An antibody Fv against a FimD/PapC C-terminal domain

A phenylalanine sits in a loop of our target, between a proline and a glycine, with a lysine, several acidic residues and hydrophobic strands elsewhere in the site. The target is a FimD/PapC C-terminal domain-containing protein from Enterobacter agglomerans, possibly just one domain of it. The structures and binding effects here all come from computation and are not experimental results.

Target sequence: MPTAGAIIPVKFKIRVGAKAIITLLQPDSTKVPFGSVVRISSDSGNEGIVDNDGKVYMSGLPPEGNLTVIGKTQSLKCPYHLIKNDEAHGLNFFTAKCK

Starting Fv: VH: QVQLPESGPRLVKPSETLSLTCSVSGESVNSSNYHWTWIRQHPGKGLEWIGNILNAALINYSPSLKTRLTISIDTSKNQFYLRLNSATAADTAVYYCARLKRQIGGLGGGFFIIDVWGQGTTVTVSS VL: DIVMTQSPLSLPVTPGEPASISCRSSQSVLDFFGNLQLDWYLQKPGQSPQLLIYLASNRFSGVPDRFSGSGSGTYFTLKISRVEAEDVGVYYCMQMVQFPPTFGQGTKVEIK

The two are predicted to dock like this:
Amino acid sequence: MPTAGAIIPVKFKIRVGAKAIITLLQPDSTKVPFGSVVRISSDSGNEGIVDNDGKVYMSGLPPEGNLTVIGKTQSLKCPYHLIKNDEAHGLNFFTAKCK
Amino acid sequence: QVQLPESGPRLVKPSETLSLTCSVSGESVNSSNYHWTWIRQHPGKGLEWIGNILNAALINYSPSLKTRLTISIDTSKNQFYLRLNSATAADTAVYYCARLKRQIGGLGGGFFIIDVWGQGTTVTVSS
Amino acid sequence: DIVMTQSPLSLPVTPGEPASISCRSSQSVLDFFGNLQLDWYLQKPGQSPQLLIYLASNRFSGVPDRFSGSGSGTYFTLKISRVEAEDVGVYYCMQMVQFPPTFGQGTKVEIK
Repeated sequence: MPTAGAIIPVKFKIRVGAKAIITLLQPDSTKVPFGSVVRISSDSGNEGIVDNDGKVYMSGLPPEGNLTVIGKTQSLKCPYHLIKNDEAHGLNFFTAKCK
Repeated sequence: QVQLPESGPRLVKPSETLSLTCSVSGESVNSSNYHWTWIRQHPGKGLEWIGNILNAALINYSPSLKTRLTISIDTSKNQFYLRLNSATAADTAVYYCARLKRQIGGLGGGFFIIDVWGQGTTVTVSS
Repeated sequence: DIVMTQSPLSLPVTPGEPASISCRSSQSVLDFFGNLQLDWYLQKPGQSPQLLIYLASNRFSGVPDRFSGSGSGTYFTLKISRVEAEDVGVYYCMQMVQFPPTFGQGTKVEIK
């Protein structure tokens, strides 16, 4: 009967990001235009496209950070800070004002 | 290859609920790249957008239908659904499910196209 | 809602000749980025609609180059340079610059 003792490398876990429906506002408080492309500023792995009423679905969100709204001539930076949800599985809903 | 067969009753009585199922194959209904869409075609008339859903979370309804309309998703069955309450003869149509795919244009903005359609199912609302 | 109006509603054609279909929107379909959010669909007899042209002028994959789209703002044209028998069906324009997306009434193309 074979027996083996082996050293197994420790692998660092990757943090799972949050899911959210985000309402994005321009600096003048108007909604970000339909069709605007949104990225997580530190991670371009998930892109969103702004839908009706300035809303976008994003996943993989860190607890805080910035979203980048890709503009025609310049981009907007939209800081956010998630409020902890006791339901643990919930979809987050928040508004981020861009600058 | 993605396919979107529609199913459900072909005859609905007035005032009853019209309920349809779209079974998605070849792609996950929970993908963040797609809005799962209902569109109908009235007899002898054109196409009317009904609504769509992304990830059970981002839902858009036709304003003219929204008080009677529910669109939902079941990720375990890889299906999405249309429920239209209080049916009338005006709801008689061919109903399509469709995939709305997000794209980025050459000028830097995003846009959506309908790149996959189901074959359609006829629903008649009649006593 | 943006109203899409197509002309003509019926278009009898002779094979080998050009055809032209127009679509007018009640509001501009030009988005913030300069994209014209206007698509064309063809529904062949007994089939589901299929995408032909997106963003006013781009042919979708597999669409023959005899199909071309053009336009600006509120007025758009789909042209078929040489109509073939397989091109019969109902052509629809559609805007997606704002919700709800809306379609034109359709243009029925048929062989004379």

Numbering runs sequentially along each chain, and residues without a heavy-chain or light-chain label belong to the target. Initially, heavy-chain CDR-H2 covers Ile21, Asp51 and Tyr57, CDR-H3 lies over Phe34, Val37 and Ile49, and the light chain reaches Pro33, Asn52 and Lys72. Each step is made on the running best and compared with it.

We begin with heavy-chain p.Leu54Ile and light-chain p.Phe32Trp/p.Phe99Tyr, which perform about level in silico. The pose shifts: the isoleucine gives up the leucine's contact with Tyr57, and the tryptophan keeps Pro33 but loses Lys72. The new tyrosine adds contact with Phe34 and a hydrogen bond to Asp51, so gains may offset losses. The start remains the running best.

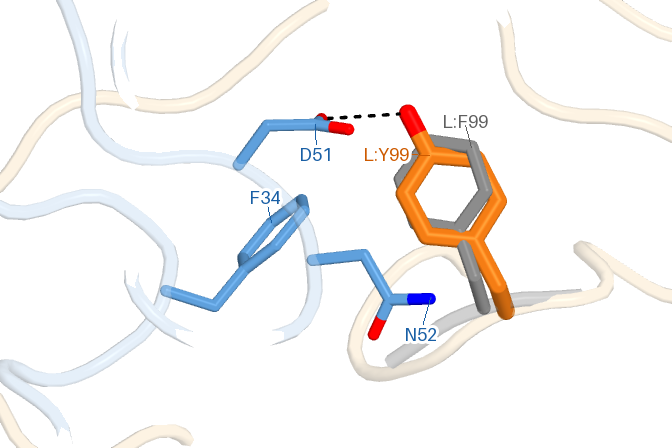
Light-chain p.Phe99Tyr beside Phe34, Asp51 and Asn52, with the old side chain gray, the new one orange and target residues blue. Only one of the repeated predictions is pictured each time, with dashes for its possible hydrogen bonds; the text follows the consensus of the predictions, so the two can differ.

Heavy-chain p.Leu54Val, alone, is predicted to bind far more weakly. The leucine rests against Tyr57, and the shorter valine may not reach that ring, though the variant has no reliable pose to check.

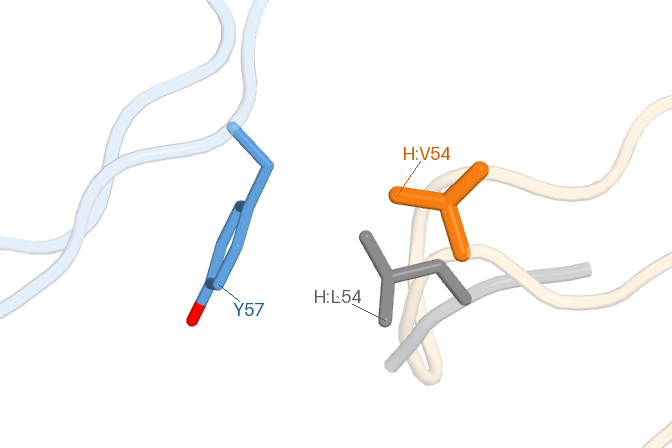
Heavy-chain p.Leu54Val beside Tyr57.

Heavy-chain p.Leu54Trp underperforms badly in silico, also without a trustworthy pose. With valine and tryptophan both failing, and isoleucine tolerated among other edits, we can infer that the space beside Tyr57 suits something of leucine's size.

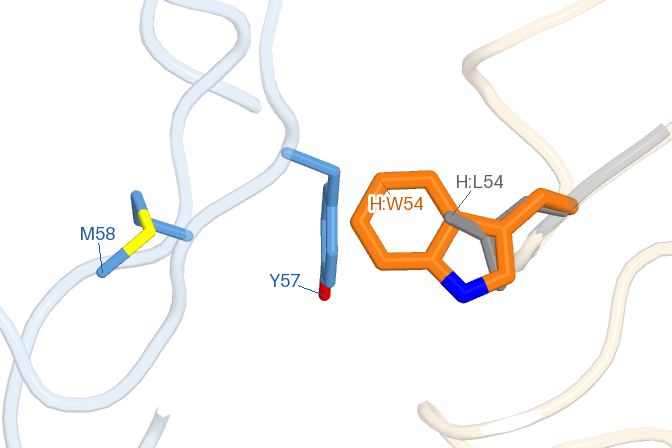
Heavy-chain p.Leu54Trp laid onto the earlier pose, near Tyr57 and Met58.

With heavy-chain p.Asn60Gly/p.Phe111Ile/p.Phe112Tyr, predicted binding is much weaker. Glycine removes the side chain that hydrogen-bonds to Asp51, and tyrosine adds a hydroxyl to the ring lying on Phe34 and Ile49. The replaced heavy-chain Phe111 has no stable contact. Lacking a dependable pose, we cannot apportion blame.

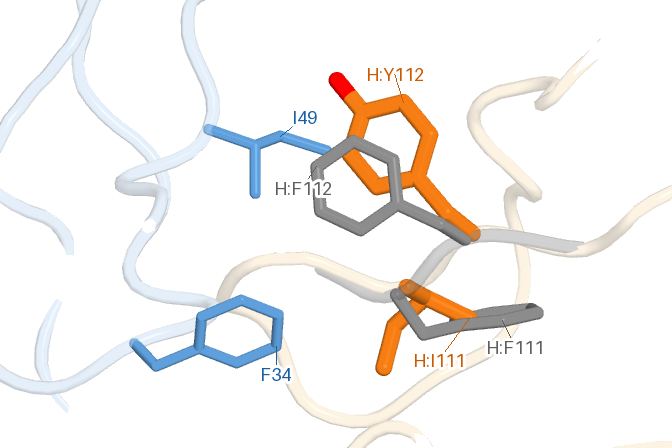
Heavy-chain p.Phe111Ile/p.Phe112Tyr laid onto the earlier pose, near Phe34 and Ile49.

Next come heavy-chain p.Leu58Phe/p.Asn60Lys and light-chain p.Asp31Ser, and the design is predicted to bind more tightly. The phenylalanine keeps Ile21 and Asp51 and adds Val56 and Tyr57. Where asparagine offered Asp51 a hydrogen bond, the positive lysine forms salt bridges with Asp51 and Asp53 and hydrogen-bonds to Asn52. Light-chain position 31 stays off the interface. Ring and charge both plausibly help, despite heavy-chain Ser32 and Asn55 loosening from Tyr57. All three edits carry forward.

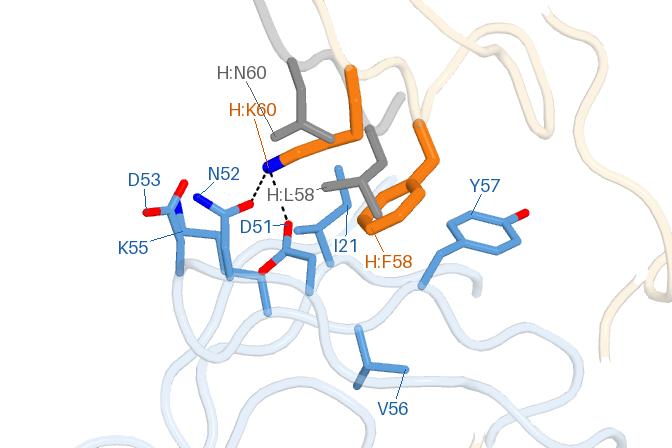
Heavy-chain p.Leu58Phe/p.Asn60Lys among Ile21, Asp51, Asn52, Asp53, Val56 and Tyr57.

Light-chain p.Val97Ile outperforms the running best in silico. Valine only grazes Phe34, while isoleucine, one carbon larger, settles against the ring and probably fills a hydrophobic gap. Nearby, light-chain Phe99 gains a backbone hydrogen bond with Asn52 and contact with Asp53. We keep this edit.

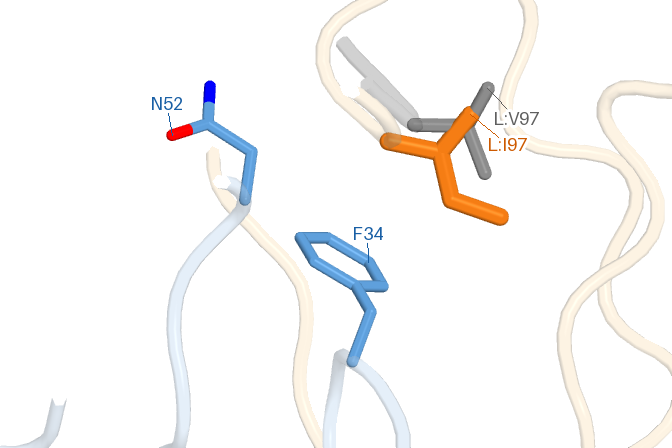
Light-chain p.Val97Ile near Phe34 and Asn52, with the old binder laid onto the new pose.

Heavy-chain p.Gln103Ser/p.Gly109Ser with light-chain p.Phe99Val leaves predicted binding essentially unchanged. Both heavy-chain positions remain marginal, the first by Ile49 and the second by Gly35 and Val37. The valine loses the backbone bond but still meets Asn52 and Asp53, suggesting that a ring is dispensable here. The running best stands.

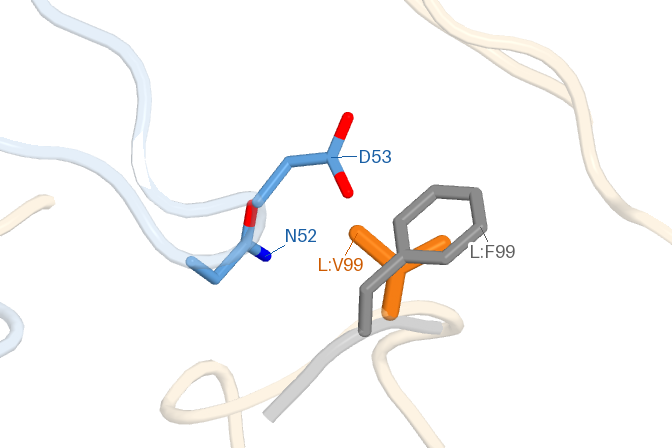
Light-chain p.Phe99Val near Asn52 and Asp53, with the old binder laid onto the new pose.

Combining heavy-chain p.Asn55Tyr/p.Phe111Tyr with light-chain p.Phe99Trp gives weaker predicted binding. Heavy-chain Tyr55 gains contact with Tyr57, and heavy-chain position 111 stays peripheral. The tryptophan, however, loses Asp53, while light-chain Met96 loses its hydrogen bond to Asn52 and heavy-chain Phe112 leaves Asp51. Added bulk may unsettle this polar loop.

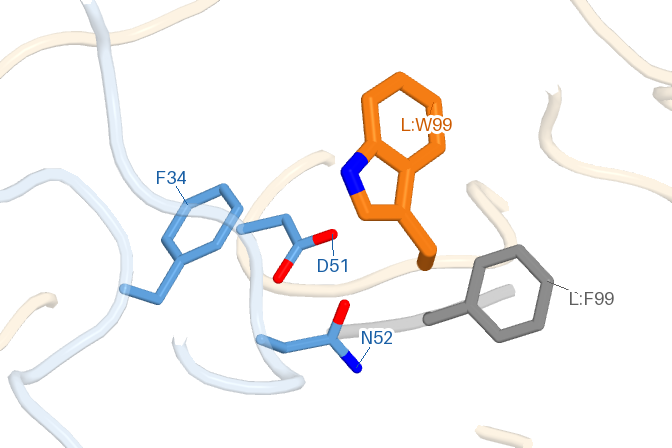
Light-chain p.Phe99Trp near Phe34, Asp51 and Asn52, with the old binder laid onto the new pose.

Light-chain p.Phe32Tyr makes no appreciable difference in silico and is not kept. Either ring lies against Pro33 and Lys72, with the same backbone hydrogen bond to Lys72, so the hydroxyl appears to add little.

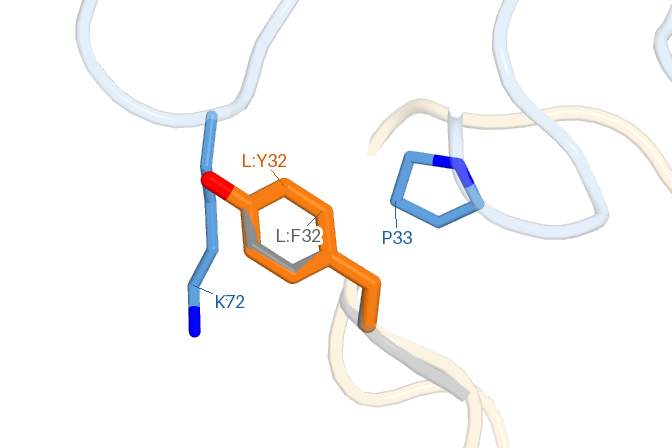
Light-chain p.Phe32Tyr beside Pro33 and Lys72.

Heavy-chain p.Arg102Ser/p.Ile104Pro plus light-chain p.Gln37Gly underperforms in silico. Serine lacks the arginine's hydrogen bond to the Glu47 backbone and hardly reaches Ile49, proline leaves Val37, and glycine leaves Phe34. Each edit removes contact, so any could contribute.

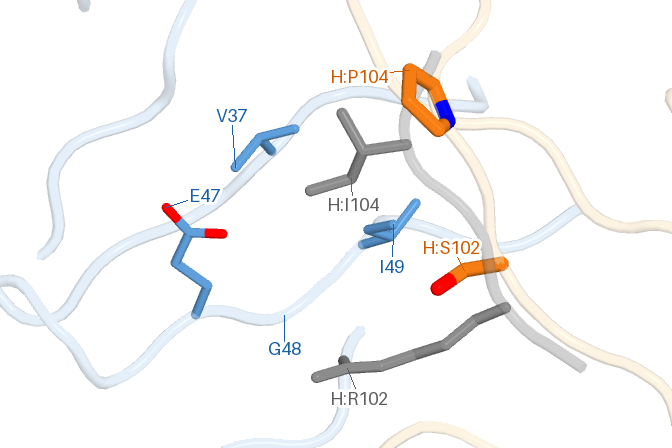
Heavy-chain p.Arg102Ser/p.Ile104Pro near Val37, Glu47, Gly48 and Ile49.

For heavy-chain p.Ile104Asp/p.Gly110Asp with light-chain p.Phe33Trp, the prediction is far weaker binding. The tryptophan retains the old ring's contacts, adding Lys72 and a hydrogen bond to the Phe34 backbone. But heavy-chain Asp104 loses Val37, and heavy-chain Asp110, though still bonded to Gly35, sets a carboxylate against Ile49. Charge on this hydrophobic patch is a likely cost.

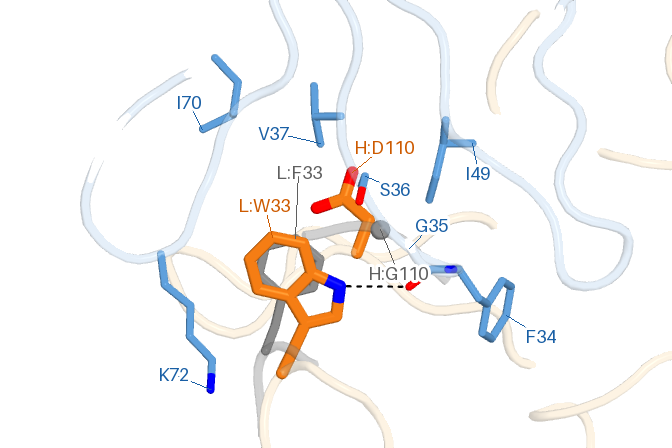
Light-chain p.Phe33Trp and heavy-chain p.Gly110Asp near Phe34, Gly35, Ser36, Ile49 and Lys72.

Heavy-chain p.Arg102Met/p.Phe111Tyr with light-chain p.Pro101Ala underperforms by a wide margin in silico. Methionine still covers Ile49 but cannot donate the arginine's hydrogen bond to Glu47. The other two positions have little contact to lose, yet light-chain Gln37 leaves Phe34 and light-chain Met96 loses its bond to Asn52. Those positions may help shape the binding loops.

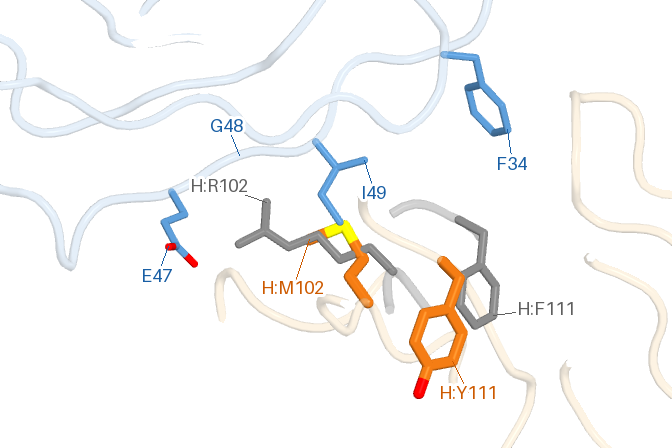
Heavy-chain p.Arg102Met/p.Phe111Tyr near Phe34, Glu47, Gly48 and Ile49.

Now heavy-chain p.Gln103Gly joins light-chain p.Phe32Tyr/p.Gln37Ile, and the result is predicted to bind more tightly. Isoleucine replaces a polar amide against Phe34, a plausible hydrophobic gain, while the glycine, like the glutamine, only brushes Ile49. The tyrosine, neutral alone, keeps its packing but loses the backbone bond to Lys72, which light-chain Phe33 now touches. No single edit can claim the credit, and all three enter the running best.

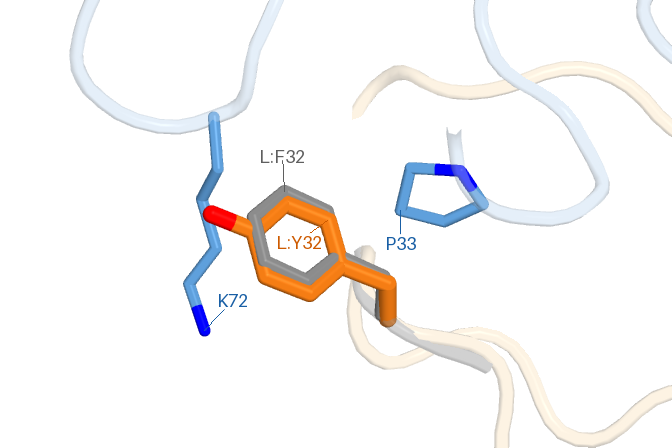
Light-chain p.Phe32Tyr with Pro33 and Lys72.

Heavy-chain p.Phe58His is predicted to bind much more weakly. In the running best, the phenylalanine spans Ile21, Lys55 and Tyr57, whereas histidine retains only Ile21. This isolated edit suggests that a smaller, polar ring cannot supply the hydrophobic coverage needed.

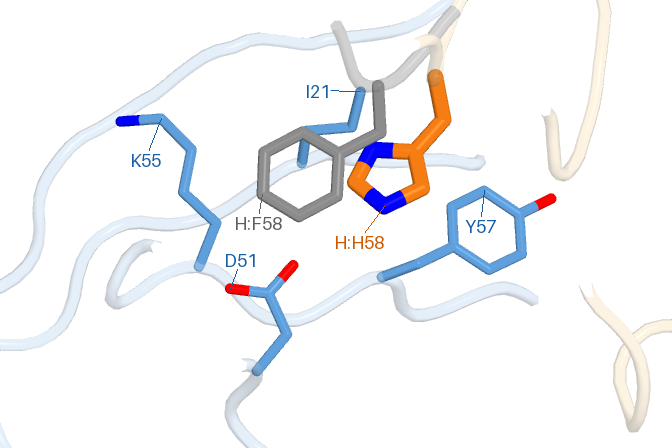
Heavy-chain p.Phe58His among Ile21, Asp51, Lys55 and Tyr57.

Heavy-chain p.Ser32Asn/p.Ile104Val/p.Gly110Asn underperforms in silico. The first edit loses a faint contact with Tyr57, and the shorter valine no longer holds Val37. Heavy-chain Asn110 adds a hydrogen bond to Gly35 and contact with Ile49, but heavy-chain Arg102 trades the Glu47 backbone for a salt bridge to that residue. The new interactions apparently fail to repay the losses.

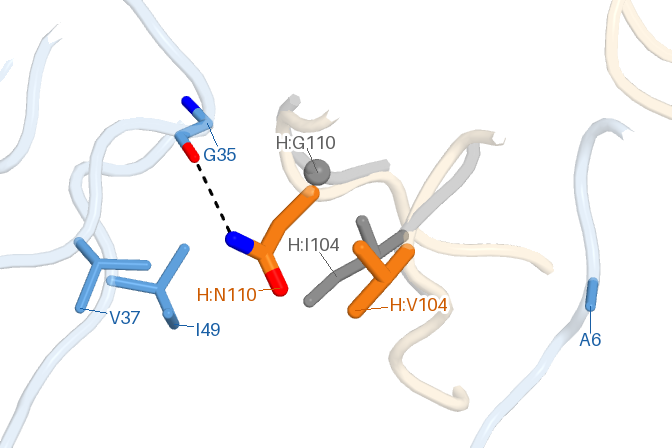
Heavy-chain p.Ile104Val/p.Gly110Asn near Gly35, Val37 and Ile49, with the old binder laid onto the new pose.

Light-chain p.Asn35Leu/p.Met96Asn/p.Phe99Asn comes out about even in silico, leaving the running best in place. The leucine, like its predecessor, makes no lasting contact. Both new asparagines preserve hydrogen bonding to Asn52, which may explain the tolerance. Heavy-chain Lys60 exchanges its Asp53 salt bridge for a bond to Asn52.

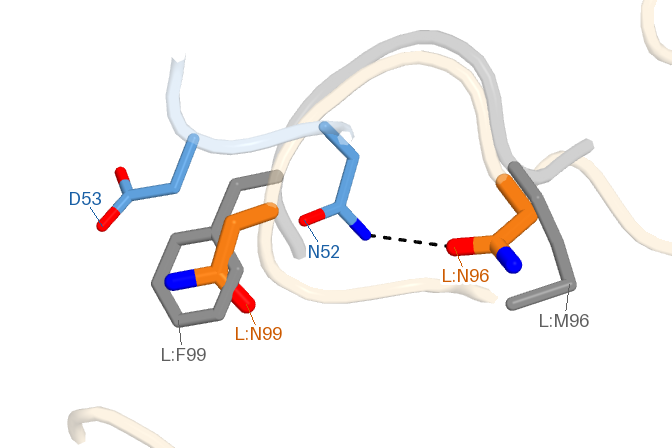
Light-chain p.Met96Asn/p.Phe99Asn beside Asn52 and Asp53.

With heavy-chain p.Gly110His and light-chain p.Ile97Gln/p.Phe99Lys, predicted binding becomes far weaker. The pose moves, and the histidine meets Val37 and Ile49 as heavy-chain Ile104 loses Val37. Glutamine gives up isoleucine's close fit on Phe34, and lysine loses Asn52 while gaining a salt bridge with Asp53. Disturbed hydrophobic packing probably outweighs that charge pair.

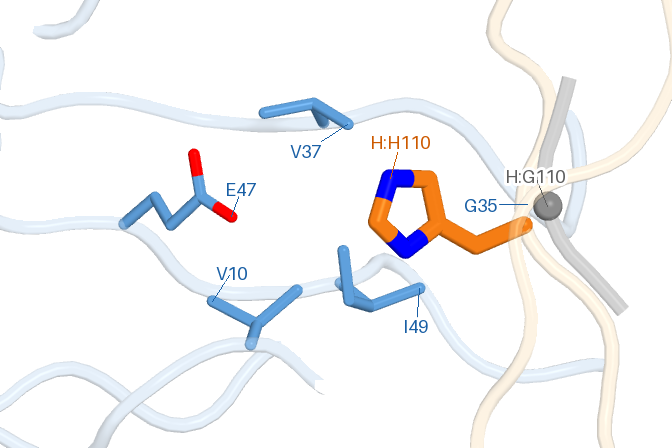
Heavy-chain p.Gly110His near Gly35, Val37, Glu47 and Ile49, with the old binder laid onto the new pose.

Heavy-chain p.Ile104Tyr/p.Phe112Lys with light-chain p.Ile37Phe underperforms severely in silico. The tyrosine keeps Val37 and adds Ile49 and a hydrogen bond to Glu47, and the light-chain phenylalanine stays on Phe34. Lysine, though, loses the old ring's contacts with Phe34, Ile49 and Asp51, making it the likeliest culprit. Light-chain backbone bonds to Asn52 also disappear.

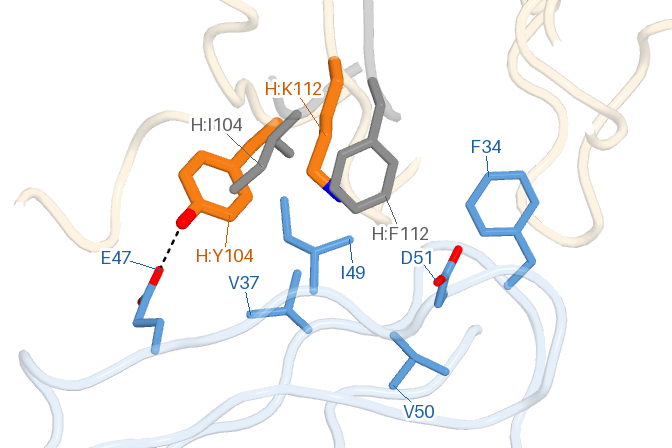
Heavy-chain p.Ile104Tyr/p.Phe112Lys near Phe34, Val37, Glu47, Ile49 and Asp51.

The best design overall therefore carries heavy-chain p.Leu58Phe/p.Asn60Lys/p.Gln103Gly and light-chain p.Asp31Ser/p.Phe32Tyr/p.Gln37Ile/p.Val97Ile. It is predicted to bind far more tightly than the start, with a confidently modelled interface.

Final Fv: VH: QVQLPESGPRLVKPSETLSLTCSVSGESVNSSNYHWTWIRQHPGKGLEWIGNILNAAFIKYSPSLKTRLTISIDTSKNQFYLRLNSATAADTAVYYCARLKRGIGGLGGGFFIIDVWGQGTTVTVSS VL: DIVMTQSPLSLPVTPGEPASISCRSSQSVLSYFGNLILDWYLQKPGQSPQLLIYLASNRFSGVPDRFSGSGSGTYFTLKISRVEAEDVGVYYCMQMIQFPPTFGQGTKVEIK

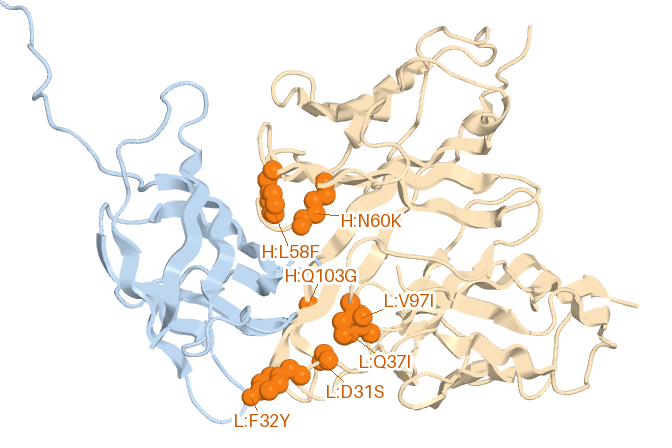
The final complex, with the target pale blue, the binder pale orange and side chains that differ from the start as orange spheres.

What does this target want? The predictions favor hydrophobic packing around Phe34, from light-chain Ile37 and Ile97 and heavy-chain Phe112. On the Tyr57 side they favor heavy-chain Leu54 and Phe58. These two and light-chain Ile97 have the firmest support, from single edits. The best design also pairs heavy-chain Lys60 with Asp51 and Asp53, holds Glu47, Ile49 and Val37 with heavy-chain Arg102 and Ile104, and lays aromatic light-chain residues 32 and 33 around Pro33 and Lys72. Asn52 takes backbone hydrogen bonds from light-chain positions 96 and 99, where some smaller side chains are tolerated.

The predictions argue against valine or tryptophan at heavy-chain 54 and histidine at heavy-chain 58. Less directly, since the edits came in groups, they disfavor replacing heavy-chain Gly110, putting charge against the hydrophobic patch, and trading established packing for a new salt bridge.